Target: DUF1858 domain-containing protein from Lactobacillaceae, MSQKVIDFEVPIHQLAQEYPDFVDIMYSIGFTKIKVPGMLNTVGKIINLKKGSKAMGIPQDKIAQAFEERGYELKNYDQ

Starting binder, a nanobody numbered sequentially along the chain: QVQLVESGGGLVQPGRSLRLSCAASGYDNFDLYVAWYRQAPGKQRELVASIILGVLIKYADSVKGRFTISRDNGKNTVYLQMNSLKPEDTAVYYCNVGAGQYWGQGTQVTVSS

Predicted complex (target, then binder):
């Protein structure tokens, strides 16, 4: 409850439900498809941040840095 | 209105090939998720192949090396090239977009000697 954790191996739909700023952070670093209507409720239930990083060409360390700057801890990040 | 129309099914002998096509209309997010599923009599519908976000391709273990999913650049069309067909590939094949959101009517593939 008091700790914010981004787990790179859970579905991004779960992270978006859990953290109100998740979608805007991902959009700001180039994951612009995250705001496409229906994306989170379809693809977002079957991909995690590792798969999203590969698919969108956004390095995992860029994702990690964006969330760490906002006070998040990281889990299952292997960089 | 989303419409998905499958074609290319038929009756073929083992070892032969078929190419399935699925034309989509009325769907704006075709590049998010496209897939082929199949359902044999008495069995649950199963994933055959998918393309996620245009780049992440997945196949069922039973079809790896024999089937190839692809899509037409600039068109809302997805294909399934089915080589080295076996009797166990006999099923109704369904096109799917939106990760289960919209389904075609299905096309029958029958592989029999």

Both the complexes and the verdicts on binding below came from computation: each interface was generated by a model and then scored, and nothing was measured at the bench.

The edit I52P was made in CDR2 of the starting nanobody, where the binder's I52 packed against V43 on a helix of the target. The candidate was a poorer predicted binder, so the starting design remained the current lead. The model gave no reliable placement for P52, leaving no new contacts to read. Proline restricts the backbone and offers a smaller side chain than isoleucine, which may have suited this loop badly.

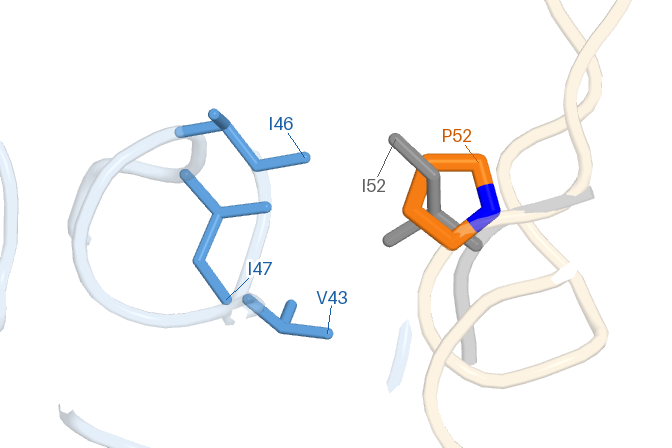
Close-up of I52P, with the old side chain in gray, the new one in orange and the target's V43, I46 and I47 in blue. Each close-up shows one of several predicted models, with close polar atoms joined by dashes; only those that persist from model to model count as bonds in the text.

K58E changed a residue at the far end of CDR2. The binder's K58 had no steady contact with the target, although the target's K51 lay nearby. This edit was predicted to strengthen binding, and it was carried forward into the current lead. E58 formed a salt bridge with K51, a likely reason for the gain, since a negative charge suits a lysine. Elsewhere, the backbone of the binder's L53 gained a hydrogen bond to the target's K33, L53 also packed on K33, and A99 reached I46.

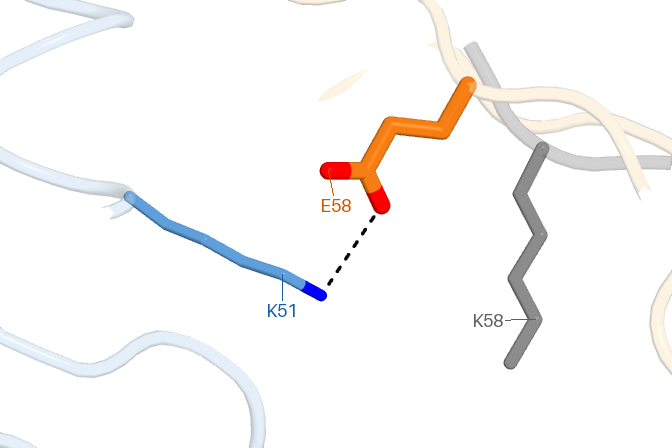
Close-up of K58E beside the target's K51.

Y33T/V55I/G98S touched all three CDRs. In the current lead, Y33 packed on the target's I46, V55 packed on A55, and G98 made only marginal contact with T42. The modelled interaction became far weaker, and the lead was kept. None of the three new residues could be placed with confidence, so the contacts did not explain the drop. Replacing tyrosine with the much smaller threonine may have cost packing at I46, but the three edits were never separated here.

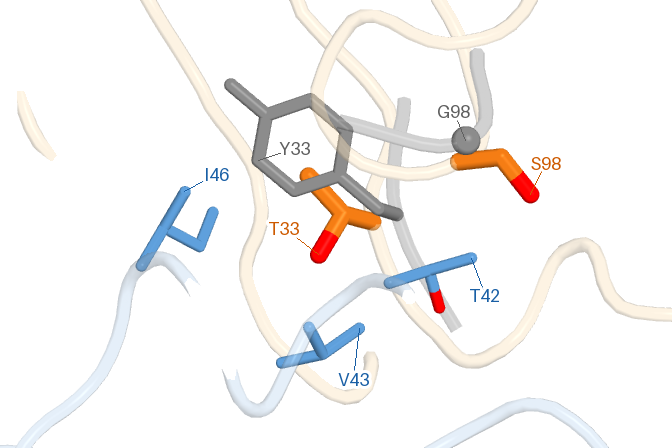
Close-up of Y33T and G98S, with the target's T42, V43 and I46.

L56N was an edit in CDR2, where the binder's L56 lay against K54 and A55 on a target helix. The candidate was a far poorer predicted binder and was not carried forward. N56 had no dependable modelled position. The plausible reason is polarity: asparagine gave up the greasy surface that leucine had offered to A55 and to the carbon chain of K54.

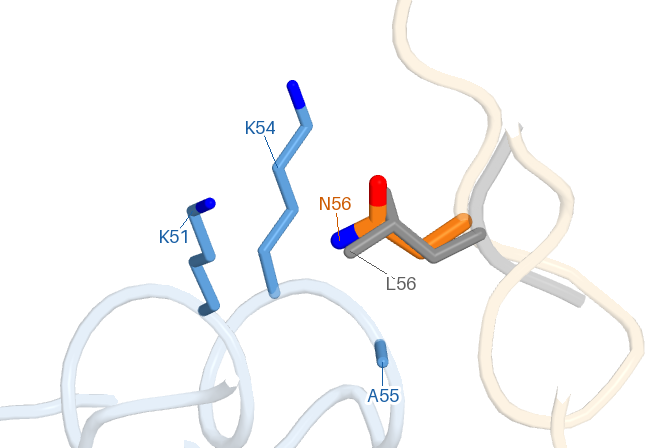
Close-up of L56N, with the target's K51, K54 and A55.

L56P replaced the same leucine, with the same packing on the target's K54 and A55 at stake. Predicted binding fell by a large margin, and the current lead did not change. Again the new residue's pose was too uncertain to interpret. Proline is nonpolar, so lost greasiness alone would not account for this; its stiff backbone and shorter reach may have been the problem.

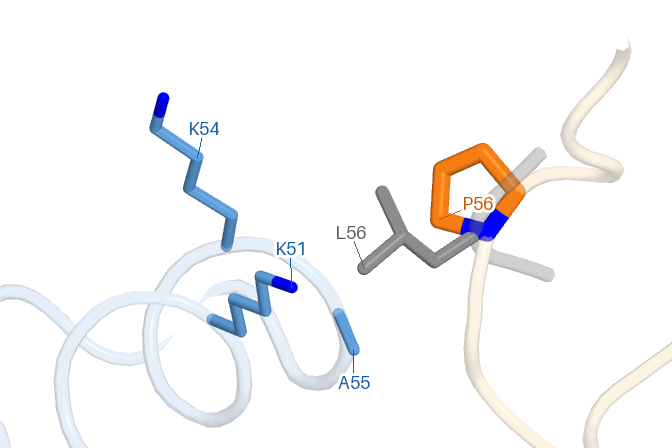
Close-up of L56P, with the target's K51, K54 and A55.

L32I was a conservative edit in CDR1. The binder's L32 packed on V36, in a target loop, and on M39, in the helix that follows. The edit was predicted to weaken binding, so leucine stayed in the lead. I32 kept M39 but exchanged V36 for V43, while the neighboring Y33 also picked up V43. Both side chains are hydrophobic and similar in size, so the difference probably lay in shape: isoleucine branches closer to the backbone.

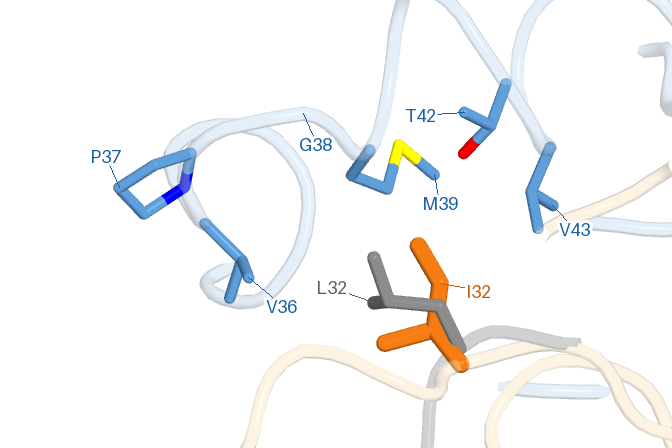
Close-up of L32I, with the target's V36, P37, G38, M39, T42 and V43.

L56W/E58F/Q101T combined two CDR2 edits with one in CDR3. Beforehand, L56 packed on the target's K54 and A55, E58 held its salt bridge with K51, and Q101 only grazed T42. This candidate came out as a far poorer predicted binder, and the lead stood. No trustworthy pose emerged for the new residues. Phenylalanine could not replace glutamate's charge opposite K51, which may have contributed, but the effect could not be assigned to any one edit.

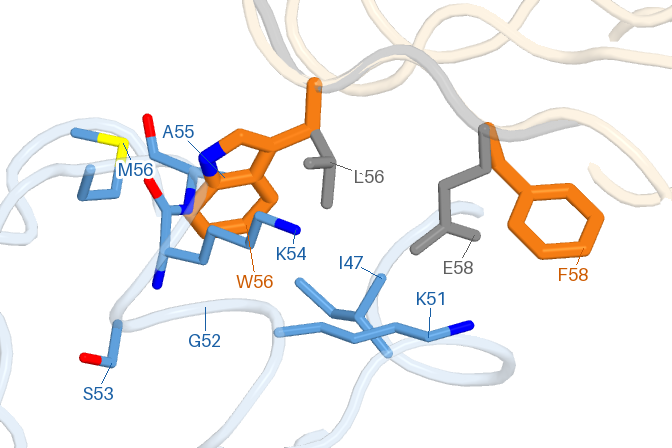
Close-up of L56W and E58F, with the variant laid onto the earlier design's pose and the target's I47, K51, G52, S53, K54, A55 and M56 shown.

L56Y put an aromatic residue where the binder's L56 had packed on the target's K54 and A55. The modelled interaction got weaker, and the edit was dropped. Y56 turned up against K51 instead, packing on it and making a side-chain hydrogen bond to its backbone. The larger, partly polar tyrosine gained that bond but lost the listed packing on K54 and A55, a trade that probably did not pay.

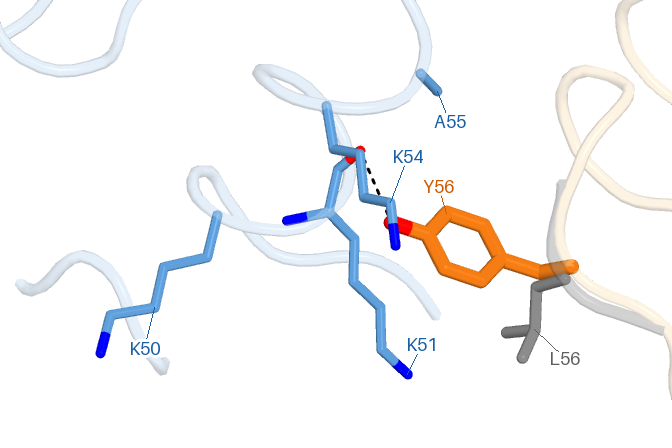
Close-up of L56Y, with the old binder laid onto the new pose and the target's K50, K51, K54 and A55 shown.

L53F lay at the center of CDR2. The binder's L53 packed on the target's F31, K33, M39 and V43, and its backbone was hydrogen-bonded to K33. Predicted binding was essentially unchanged, so the current lead was retained. F53 kept all four packing partners and added I47, A55 and M56, but the backbone bond to K33 was no longer present. The broader aromatic contact may have been offset by that loss.

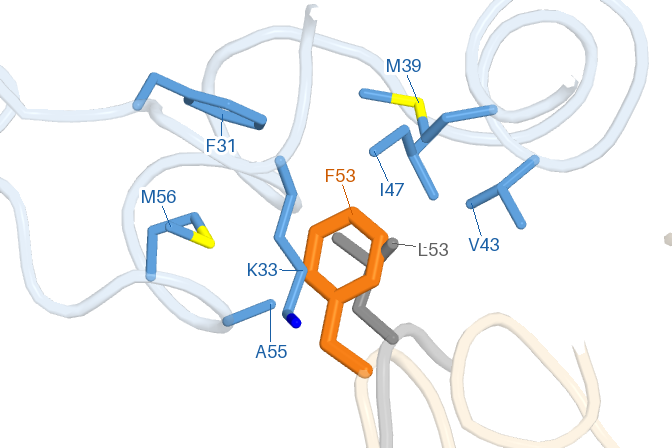
Close-up of L53F, with the target's F31, K33, M39, V43, I47, A55 and M56.

G98R replaced a glycine in CDR3 that hardly met the target's T42. The candidate was a poorer predicted binder, and glycine was kept. R98 did pack on T42, but the binder's L53 lost its packing on K33. Arginine brought bulk and a positive charge without finding an acidic partner, so the extra contact was probably of little value.

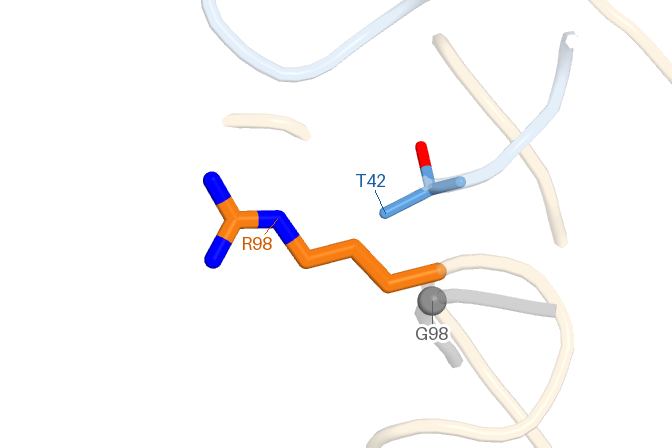
Close-up of G98R beside the target's T42.

L32T/L53Y/V55N altered CDR1 and CDR2 together. L32 had packed on the target's V36 and M39; L53 on F31, K33, M39 and V43, with its backbone bond to K33; and V55 on A55. The combination was predicted to weaken binding and was set aside. T32 kept only M39. Y53 packed on K33, A55 and M56, losing the backbone bond, while N55 packed on A55 and added a side-chain hydrogen bond to its backbone. The binder's D31 also gained a salt bridge with K33. Less hydrophobic packing at positions 32 and 53 may have outweighed these polar gains, though the edits' separate effects remained unknown.

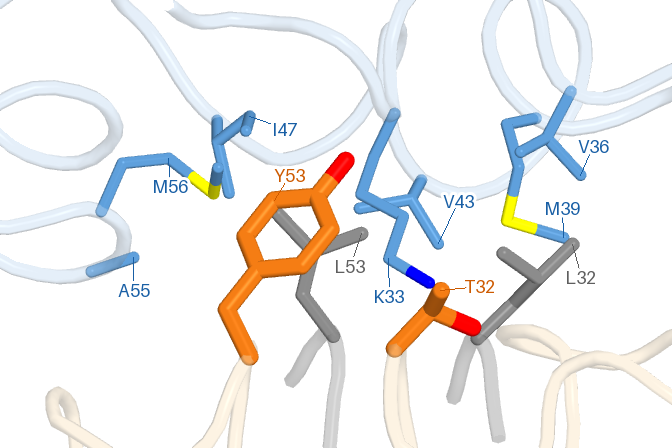
Close-up of L53Y and L32T, with the target's K33, V36, M39, V43, I47, A55 and M56.

A99V enlarged a small side chain in CDR3. The binder's A99 packed on T42, in a target helix, and on I46, in the loop after it. This was a better predicted binder, and V99 entered the current lead. The contact partners were the same two residues. Valine's additional hydrophobic surface probably filled the space against them more fully.

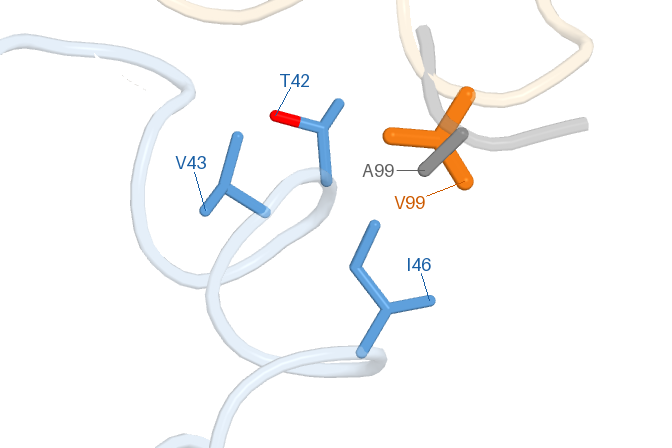
Close-up of A99V, with the target's T42, V43 and I46.

V34T/G54K/V55W paired a CDR1 edit with two adjacent ones in CDR2. Neither V34 nor G54 had a steady target contact, while V55 packed on the target's A55. The modelled interaction became far stronger, and all three edits were carried forward. T34 still touched nothing on the target. The backbones of the binder's K54 and W55 each hydrogen-bonded to the backbone of A55, and W55 packed on A55 and M56. D31 formed a salt bridge with the target's K33, and L53 reached M56 but lost its backbone bond to K33. Tryptophan's large aromatic surface was a plausible contributor, but the gain belonged to the set, not to any one edit.

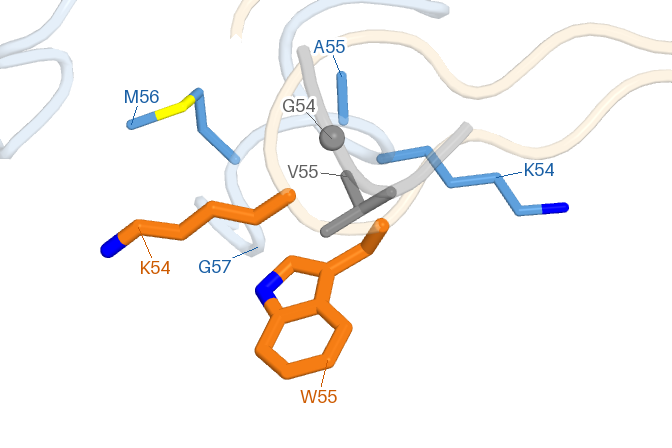
Close-up of V55W and G54K, with the target's K54, A55, M56 and G57.

L32V/Y33R/L56Y changed two CDR1 residues and one in CDR2. In the current lead, L32 packed on the target's M39, Y33 on I46, and L56 on K51, K54 and A55. Predicted binding dropped heavily, and the lead held. V32 and R33 both moved onto V43, whereas Y56 retained all three of leucine's partners. W55 gained G57, but N29 lost its hydrogen bond to the backbone of P37, and L53 lost F31 and V43. A charged arginine in place of an aromatic tyrosine may have suited this hydrophobic area poorly, but the blame could not be divided among the edits.

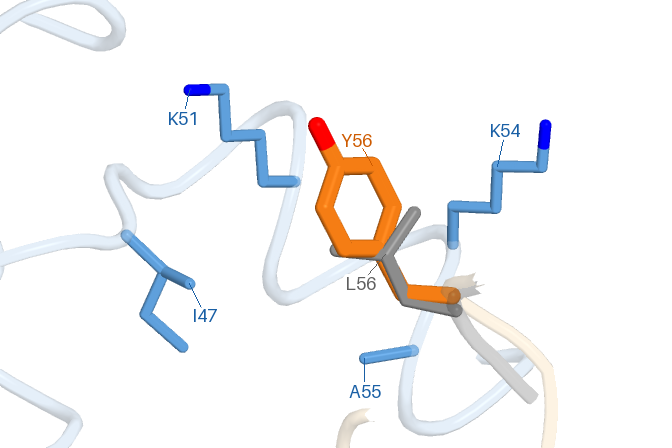
Close-up of L56Y, with the target's I47, K51, K54 and A55.

N29I exchanged a polar CDR1 residue for a greasy one. The side chain of the binder's N29 made a hydrogen bond to the backbone of P37, in a target loop. The edit made for a poorer predicted binder, so asparagine stayed. I29 had no steady contact, although L32 gained packing on V36. Isoleucine's side chain cannot form hydrogen bonds, and the lost bond probably mattered more than the new packing.

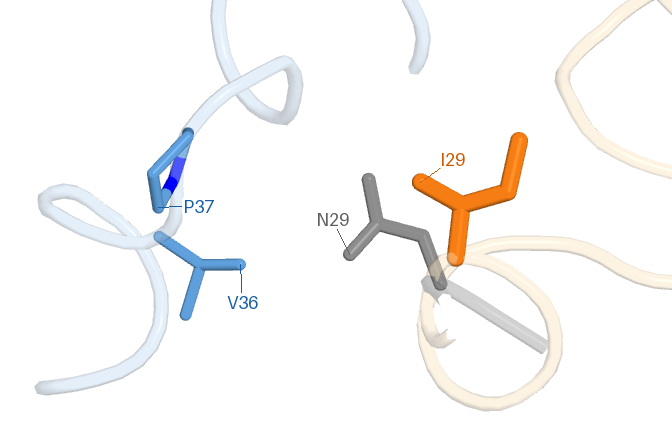
Close-up of N29I, with the target's V36 and P37.

T34V/K54G/V99L spanned all three CDRs. T34 had no steady target contact, the binder's K54 shared a backbone hydrogen bond with the target's A55, and V99 packed on T42, V43 and I46. This candidate was predicted to bind far more weakly and did not replace the lead. The model was not sure where any of the new residues sat, so the contacts offered no explanation. Leucine's different size and shape might have fitted less well than valine's at position 99, but that was not tested alone.

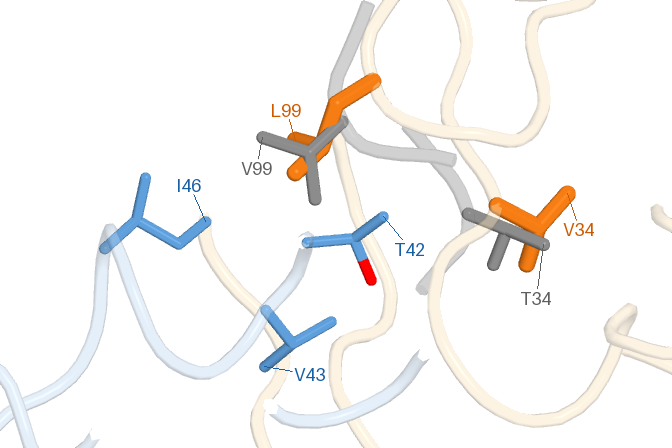
Close-up of V99L and T34V, with the target's T42, V43 and I46.

L56I kept a hydrophobic side chain where the binder's L56 packed on the target's K51, K54 and A55. The result was a far poorer predicted binder, and the edit was not retained. I56 met the same three residues, so its own contacts did not explain the size of the drop. The losses appeared nearby: I52 no longer packed on I47, nor L53 on F31. Isoleucine's different branching may have disturbed how the loop packed.

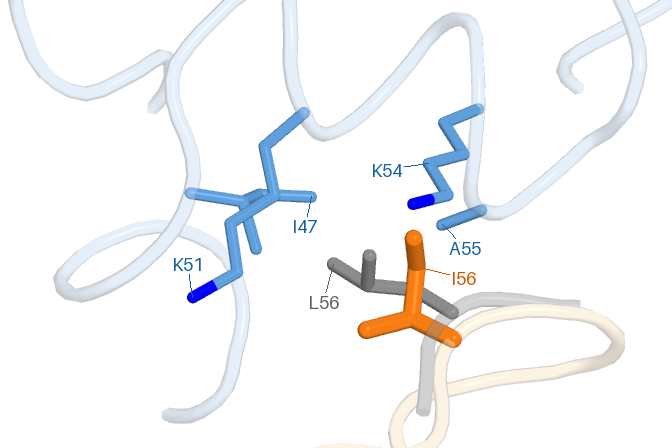
Close-up of L56I, with the target's I47, K51, K54 and A55.

L53Y/W55E/L56E rebuilt much of CDR2. L53 packed on the target's F31, K33, M39, V43, A55 and M56; W55 packed on A55 and M56 and shared a backbone hydrogen bond with A55; L56 packed on K51, K54 and A55. The modelled interaction was far weaker, leaving the lead in place. Y53 kept only K33, A55 and M56. E55 made slight contact with K54 and A55, while E56 packed on A55 and formed a salt bridge with the target's K54. The backbone bond from the binder's own K54 to A55 disappeared, though L32 gained V36. One new charge pair probably could not repay so much lost hydrophobic packing, but the three edits' shares were unresolved.

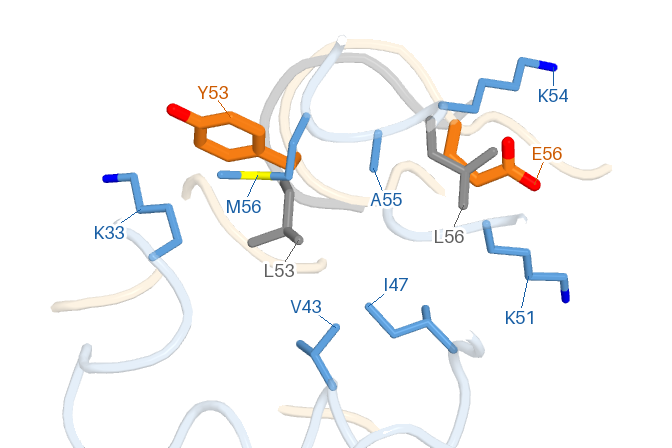
Close-up of L53Y and L56E, with the target's K33, V43, I47, K51, K54, A55 and M56.

E58K reversed the charge at the CDR2 position where the binder's E58 formed a salt bridge with the target's K51. Predicted binding weakened, and glutamate was kept. K58 sat close to K51, placing two positive charges near each other. Repulsion, together with the lost salt bridge, was the likely reason.

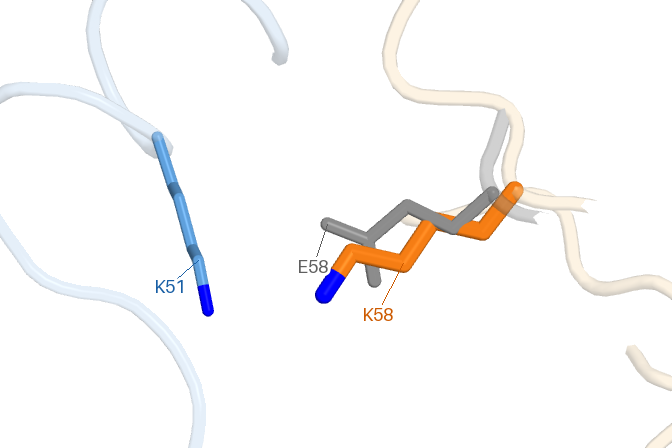
Close-up of E58K beside the target's K51.

The best design overall carried K58E, A99V and V34T/G54K/V55W, and was a far better predicted binder than the starting nanobody: QVQLVESGGGLVQPGRSLRLSCAASGYDNFDLYTAWYRQAPGKQRELVASIILKWLIEYADSVKGRFTISRDNGKNTVYLQMNSLKPEDTAVYYCNVGVGQYWGQGTQVTVSS

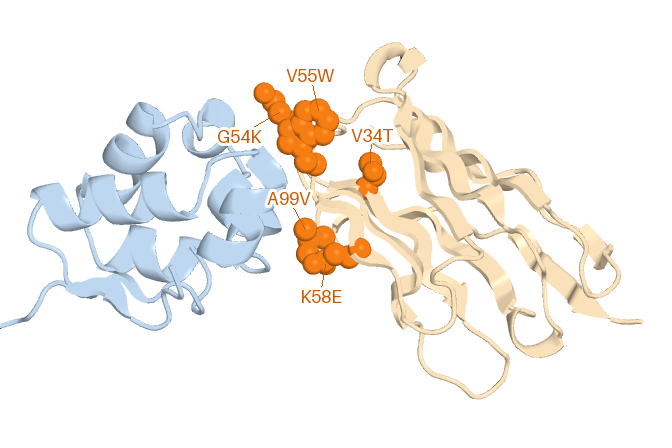
The whole final complex, with the target in pale blue, the binder in pale orange and the side chains that differ from the start as orange spheres.

The predictions favored a binder that covered the target's hydrophobic patch and placed charge only where it had a partner. CDR2 carried much of the interface. At position 56, leucine outperformed every replacement tried; asparagine, proline, tyrosine and isoleucine each lost ground on their own, so hydrophobicity alone was not enough. Position 53 favored a broad hydrophobic residue: leucine and phenylalanine scored about alike, while tyrosine appeared only in losing combinations. Position 52 favored isoleucine over proline.

Position 58 wanted a negative charge facing the target's K51, and lysine there was best avoided. At position 55, tryptophan belonged to the strongest combination, packing on A55 and M56, but its own share was unknown, as were those of K54 and T34.

In CDR1, leucine was favored over isoleucine at position 32, and asparagine at 29 for its bond to P37's backbone. Tyrosine at 33 packed on I46; threonine and arginine there appeared only in poorer combinations, so its importance was likely but not isolated. In CDR3, valine at 99 improved on alanine against T42 and I46, while leucine remained doubtful because it was tried only alongside other edits. Glycine at 98 was favored over arginine. Above all, the predictions advised against counting contacts alone: several edits gained a hydrogen bond, a salt bridge or new packing and still weakened the modelled interaction.